# Nanobody substitutions against UPF0342 protein PEPE_0673

The target is UPF0342 protein PEPE_0673 from Lactobacillaceae.

Target sequence: MAVNIYDTANQMEQEIRQTSEYKSLQEAFAEVRKDEHASALYSKFQDVQSNLQQKQMNGEELTEEEIKNVHEIADQIEKVDLIKDLMDKERNMNQLFSDVSQIIVKPIQELYKN

Starting nanobody, numbered sequentially like the target: QVQLQESGGGLVQAGGSLRLSCAVSGSTSRIYAMGWYRQAPGKQREFVASINNIGLKEYRDSVKGRFTISRDNAKNTVYLQMNSLKPEDTAVYYCNAEVSSGYSSIFAQNYWGQGTQVTVSS

Computed backbone of the complex, before any changes:
Amino acid sequence: MAVNIYDTANQMEQEIRQTSEYKSLQEAFAEVRKDEHASALYSKFQDVQSNLQQKQMNGEELTEEEIKNVHEIADQIEKVDLIKDLMDKERNMNQLFSDVSQIIVKPIQELYKN
Amino acid sequence: QVQLQESGGGLVQAGGSLRLSCAVSGSTSRIYAMGWYRQAPGKQREFVASINNIGLKEYRDSVKGRFTISRDNAKNTVYLQMNSLKPEDTAVYYCNAEVSSGYSSIFAQNYWGQGTQVTVSS
Repeated sequence: MAVNIYDTANQMEQEIRQTSEYKSLQEAFAEVRKDEHASALYSKFQDVQSNLQQKQMNGEELTEEEIKNVHEIADQIEKVDLIKDLMDKERNMNQLFSDVSQIIVKPIQELYKN
Repeated sequence: QVQLQESGGGLVQAGGSLRLSCAVSGSTSRIYAMGWYRQAPGKQREFVASINNIGLKEYRDSVKGRFTISRDNAKNTVYLQMNSLKPEDTAVYYCNAEVSSGYSSIFAQNYWGQGTQVTVSS
């Protein structure tokens, strides 16, 4: 009897959709998308995060104006419960993804153990 | 890779304070968030606090107003100031770093320290 790992992966994708982590993340995204202010601010946050990570990878320093902008965006997000809730759900989904990934890599990691 | 070392745990009476430290070494350029989790015996590890690379802080509801997370970029160190400690705060506290893979925070790789014991007596 042959093992079909791709059938298992497709089943996992279906079951991820049924987890409380995924459902709550989906709901949090929907709530942000309904709110024009939250949507715009979250988009700005993603742009700032992308720029900051790119500069960190290139060894570049932020300008004084960029530092001000970063602090202003952070201050604005602190006041928007919809975005903070979305970020909580993203963290929960990351924990689930991390847990599943550890399980999947385990057989290979065991080959490299002493 | 990223290595994390916690310190500052110990035994304290209820109502007291402790300051946990987490020293970060290794390849730190892609760290976009650091935080603290805790685990009591027989329970699942739970989120306590985080601070991301733009300074945004998040807290578990039960610790808001009592715990403060902060970051010293010059020392590559993250702190957790724990005030008004309660017996239910007793746990091993773990430092966490989220390292970007180039996608979103959902796919970030998590690194963990060895943990530091905090015990709050009544």

All structures and binding effects are computed rather than measured, and may be mistaken.

1. Under R30T and E98Q, predicted binding is improved over the starting nanobody. In CDR3, Glu98 only grazes target Arg91, whereas the neutral amide of Gln98 hydrogen-bonds to target Asn94. This bond may outweigh the loss of CDR1 Arg30's packing against target Met57. Both substitutions enter the template, the best design so far, on which each round builds.

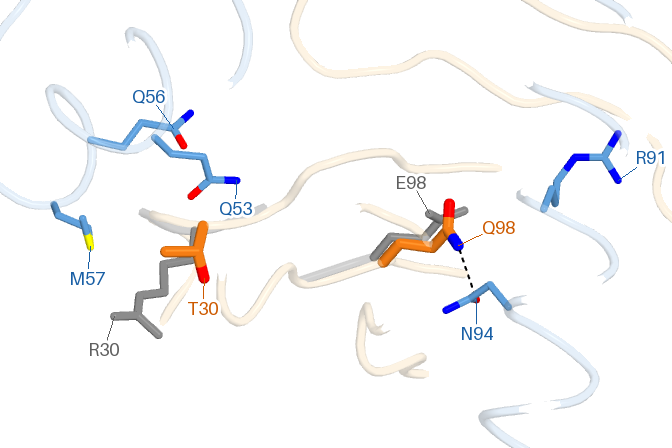
R30T and E98Q near target Gln56, Met57, Arg91 and Asn94, with old side chains gray, new ones orange and target residues blue. Dashes in these pictures mark polar contacts in a single prediction; the text follows the consensus of the predictions, so the two can differ.

2. After G102Y, S105Q and N110G in CDR3, the binder is predicted to show a large loss in affinity relative to the template. Positions 102 and 105 keep their contacts, but glycine cannot reproduce Asn110's hydrogen bonds to target Asn94, Gln95 and Ser98. Framework Tyr37 also loses its bond to target Gln95, making this polar network the likely cause. The template stays.

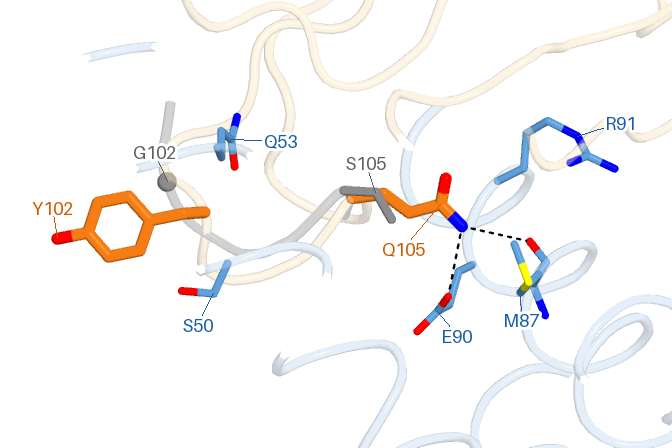
S105Q and G102Y with target Gln53, Glu90 and Arg91.

3. T30S and E58M seem, in the model, to enhance affinity. Position 30 brushes target Gln56 either way. In CDR2, Met58 packs against target Lys84, which Glu58 only skims, suggesting that the lysine's hydrocarbon stem suits a nonpolar partner. Both substitutions are carried forward.

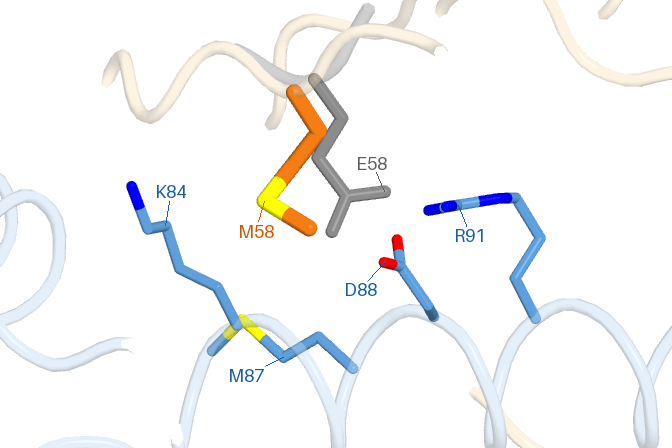
E58M with target Lys84, Met87 and Arg91.

4. If Y32F and I106Y are made, binding is expected to be poorer than the template's. Ile106 packs against target Glu90 and Met93 and bonds through its backbone to target Asn94; the bulkier tyrosine holds no stable contact. Phe32 gives up Tyr32's packing against target Gln49, and binder Tyr37 leaves target Gln95. Either substitution could be responsible, and neither is kept.

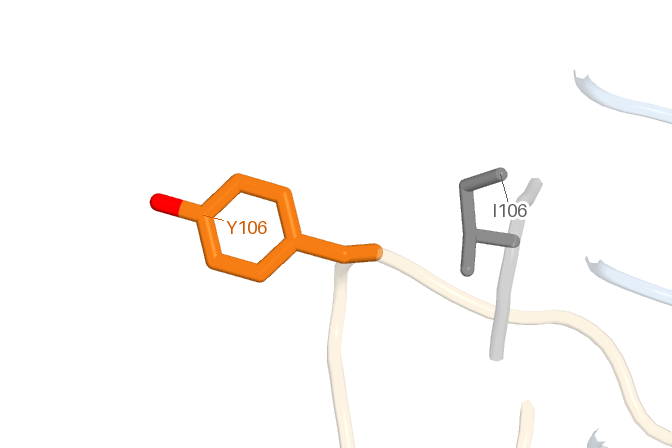
I106Y, with the old binder laid onto the new pose and no target residue near enough to draw.

5. Per the model, binding after S30I, I106F and Q109E moves downward. Ile30 gains packing against target Gln56 and Met57, but binder Ser29 loses its backbone bond to that glutamine. Phe106 trades target Glu90 for Phe97, while position 109 has no lasting contact in either form. The new packing apparently fails to compensate, and the template is unchanged.

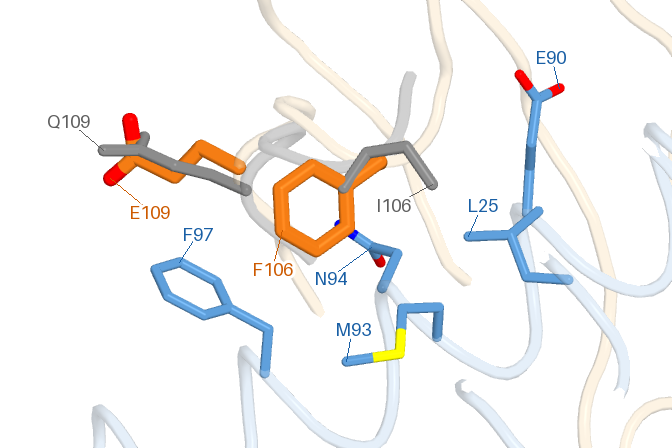
I106F and Q109E with target Glu90, Met93, Asn94 and Phe97.

6. In silico, S30I, I106F and A108G should lower affinity. Ile30 again adds packing while binder Ser29 loses its bond, and Phe106 this time loses target Met93. Gly108 preserves the backbone bond to target Asn94. Suspicion falls on the two substitutions shared with round 5, and all three are dropped.

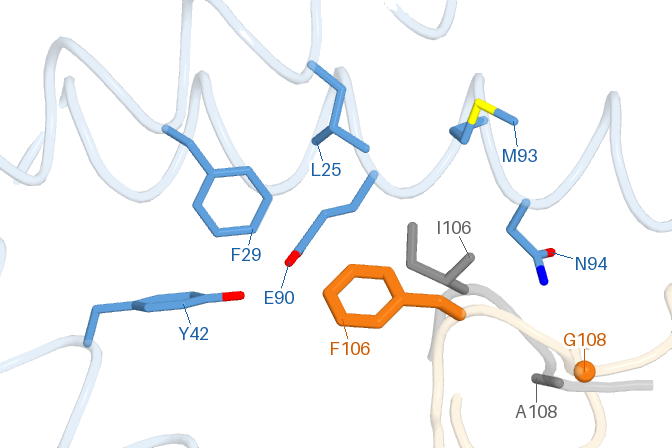
I106F and A108G with target Glu90, Met93 and Asn94.

7. Under S29V and A108S, predicted binding is roughly preserved. Val29 adds packing against target Gln56, and the two positions keep their backbone bonds to target Gln56 and Asn94, respectively. Such bonds need no particular side chain, which may explain the tolerance. The template is retained.

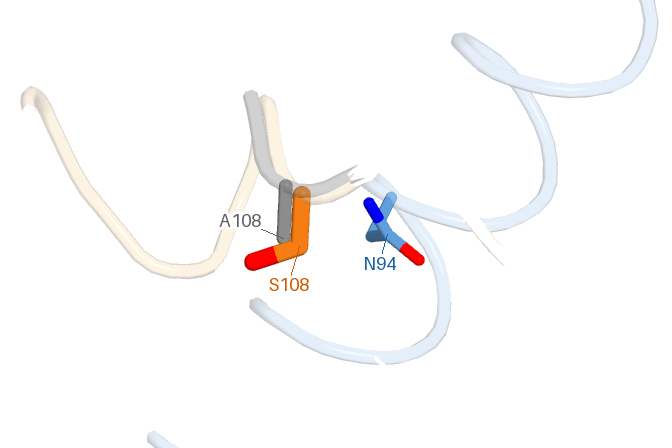
A108S with target Asn94.

8. After S30Q, Y32N and K57Y, the binder is expected to lose affinity. Gln30 reaches target Met57, and position 57 stays peripheral. The smaller Asn32 exchanges ring packing against target Gln49 for a hydrogen bond to target Gln53. Binder Ser29 and Tyr37 also lose their hydrogen bonds, so the losses plausibly exceed the gains. The set is discarded.

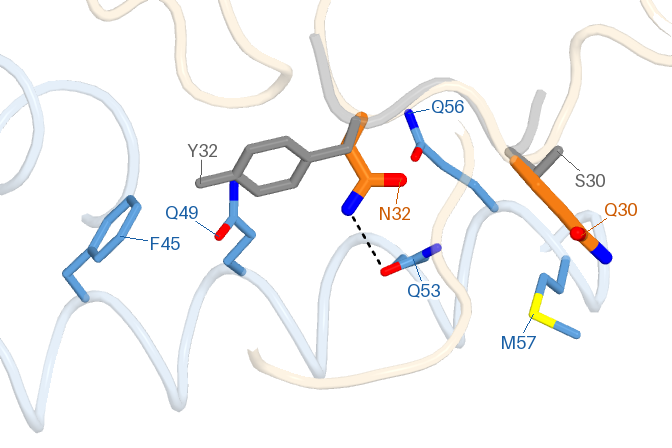
Y32N and S30Q with target Gln49, Gln53 and Met57.

9. N52L, V99L and A108G appear to enhance computed affinity. In CDR2, polar Asn52 hardly meets target Phe45, whereas leucine packs against its ring, as binder Tyr32 now does too. Leu99 makes no stable target contact, and Gly108 keeps its backbone bond. Nonpolar cover for target Phe45 is the likeliest benefit, even though binder Gln98 loses its bond to target Asn94. All three join the template.

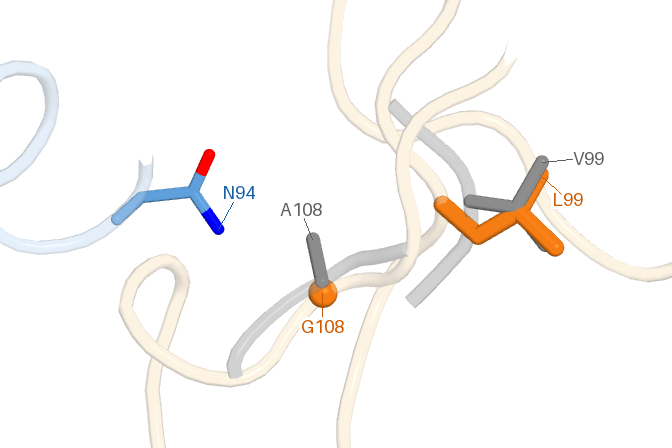
A108G and V99L with target Asn94.

10. With Y32Q and I54F, modelled binding is likely to be far poorer. Gln32 loses the tyrosine's packing against target Phe45 and Gln49. Phe54 keeps Ile54's target partners, Phe45, Val70 and Ala74, and adds target Gln49 and Leu52, yet binder Asn53 loses its bond to that glutamine. The larger ring may disturb a site that isoleucine already fills. The template stands.

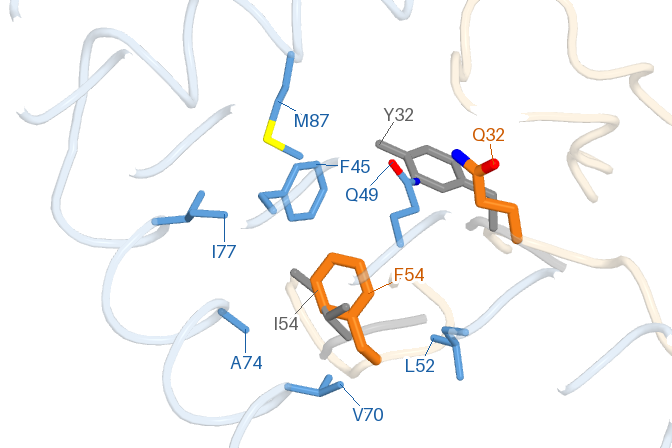
I54F and Y32Q with target Phe45, Gln49, Val70 and Ala74.

11. The model moves binding downward after M58E, S101G and G108A. Glu58 gives up methionine's packing against target Lys84, consistent with round 3, and binder Tyr32 slips off target Phe45. Gly101 stays marginal and Ala108 keeps its backbone bond, so position 58 is the leading suspect. None is adopted.

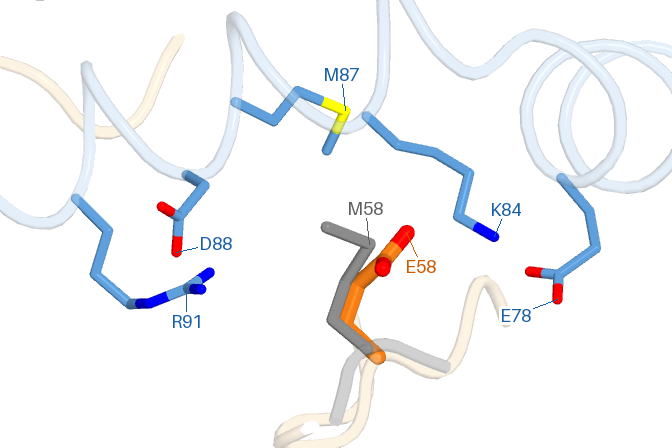
M58E with target Lys84, Met87 and Arg91.

12. In silico, N53R, S101Y and I106N should reduce affinity. Arg53 trades a hydrogen bond to target Gln49 for packing against target Leu52 and Gln56, and Tyr101 engages target Tyr42 and Phe45. Polar Asn106, however, detaches, and binder Ser105 and Gly108 lose their backbone bonds to target Asn94. This suggests that Ile106 helps seat CDR3. The template remains.

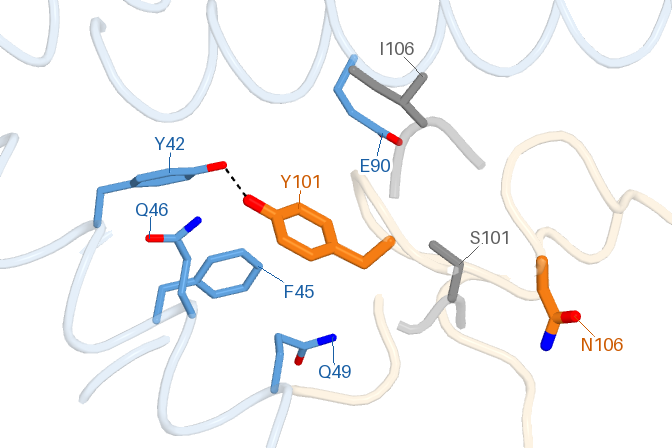
S101Y and I106N with target Tyr42, Phe45 and Glu90, the old binder laid onto the new pose.

13. Under Y32H and S100D, predicted binding is impaired. His32 hydrogen-bonds to target Gln49 and Gln53 but no longer covers target Phe45. Asp100 rests against target Gln53 as serine does. Lost aromatic packing or the cost of partly burying a charge could explain the result, and neither substitution is kept.

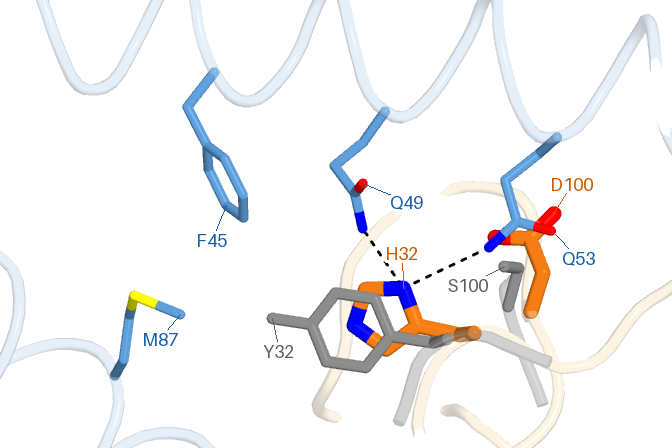
Y32H and S100D with target Phe45, Gln49 and Gln53.

14. After S29R, I54L and F107I, the binder shows a computed loss in affinity. Arg29 reaches target Met57, Leu54 keeps isoleucine's partners and adds target Gln49, and Ile107 still meets target Phe97. Apart from binder Tyr32 leaving target Phe45, the contacts offer little explanation. The template is unchanged.

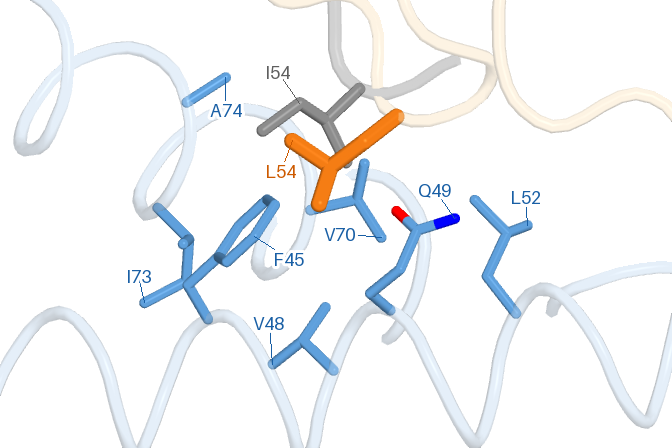
I54L with target Phe45, Gln49, Val70 and Ala74.

15. L52P and G102A seem to diminish predicted affinity sharply. Position 102 stays at the margin, but Pro52 loses contact with target Phe45, as do binder Tyr32 and Ile54. Binder Asn53 also loses its bond to target Gln49. Proline's constrained backbone probably reshapes CDR2, and the pair is dropped.

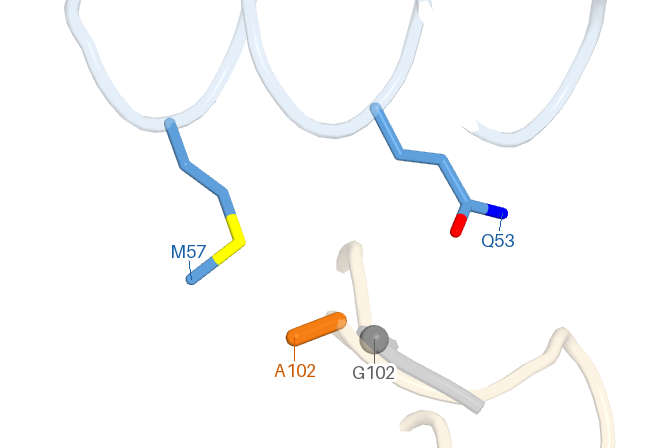
G102A with target Gln53 and Met57.

16. If Y32D and S101K are made, binding is expected to be much poorer. Asp32 bonds to target Gln53 but abandons target Phe45 and Gln49, while Lys101 finds no stable partner. Binder Asn110 also loses its bond to target Gln95. A short, charged side chain appears a poor replacement for the ring at position 32. The template stays.

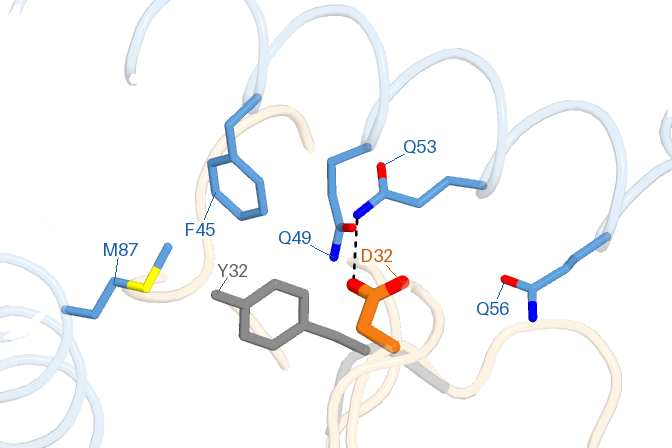
Y32D with target Phe45, Gln49 and Gln53.

17. Per the model, binding after I31V, L52I and N110R moves steeply downward. All three positions keep their contacts, including Arg110's hydrogen bonds to target Asn94 and Gln95. Binder Tyr37, however, loses both its bond and its packing with target Gln95. The long arginine may disrupt that pairing, though the contacts leave the size of the drop unexplained. None is carried forward.

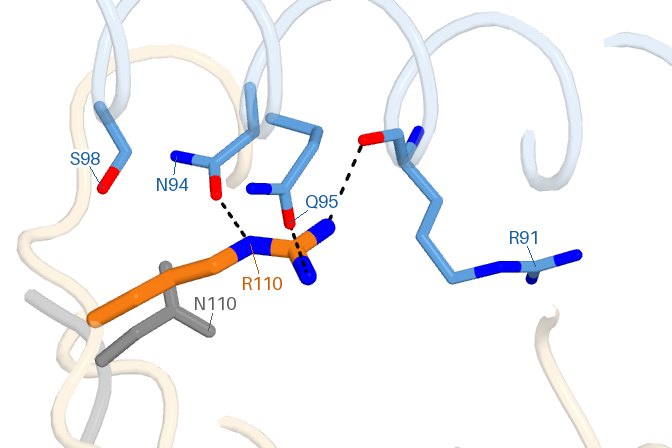
N110R with target Asn94, Gln95 and Ser98.

The best design overall is the template from round 9, predicted to bind far better than the starting nanobody. Its net substitutions are R30S, N52L, E58M, E98Q, V99L and A108G.

Final sequence: QVQLQESGGGLVQAGGSLRLSCAVSGSTSSIYAMGWYRQAPGKQREFVASILNIGLKMYRDSVKGRFTISRDNAKNTVYLQMNSLKPEDTAVYYCNAQLSSGYSSIFGQNYWGQGTQVTVSS

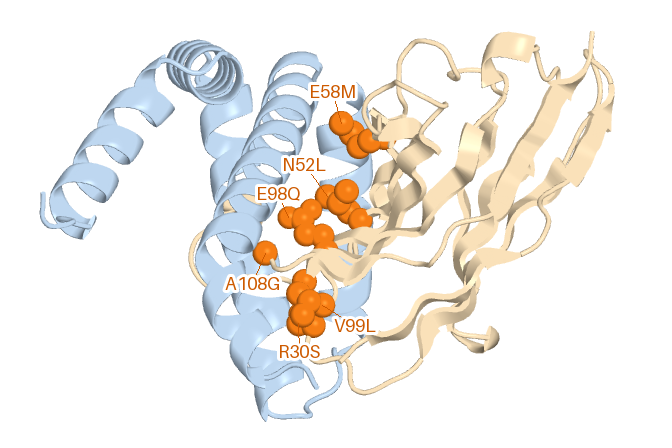
The final complex, with the target pale blue, the binder pale orange and side chains that differ from the start as orange spheres.

Because every round combines substitutions, preferences at single positions are inferences. The predictions favor nonpolar cover for target Phe45, supplied by binder Tyr32, Leu52 and Ile54, the last also reaching target Val70 and Ala74. Alongside, binder Asn53 offers an amide to target Gln49, binder Leu56 packs against target Ile77, Glu78 and Met87, and methionine is preferred to glutamate at binder position 58, opposite target Lys84.

They also favor a CDR3 held to target Asn94 by the backbones of binder residues 105, 106 and 108. Aliphatic Ile106 lies against target Glu90 and Met93, and aromatic Phe107 against target Phe97. The binder's compact Asn110 bonds to target Asn94 and Gln95, with framework Tyr37 and Trp112 also engaging that glutamine.

The predictions disfavor designs that replace binder Tyr32, put proline at 52, put aromatic or polar residues at 106, or put glycine or arginine at 110. Added contacts at the rim, such as those with target Met57, do not appear to repay disturbance of these anchors.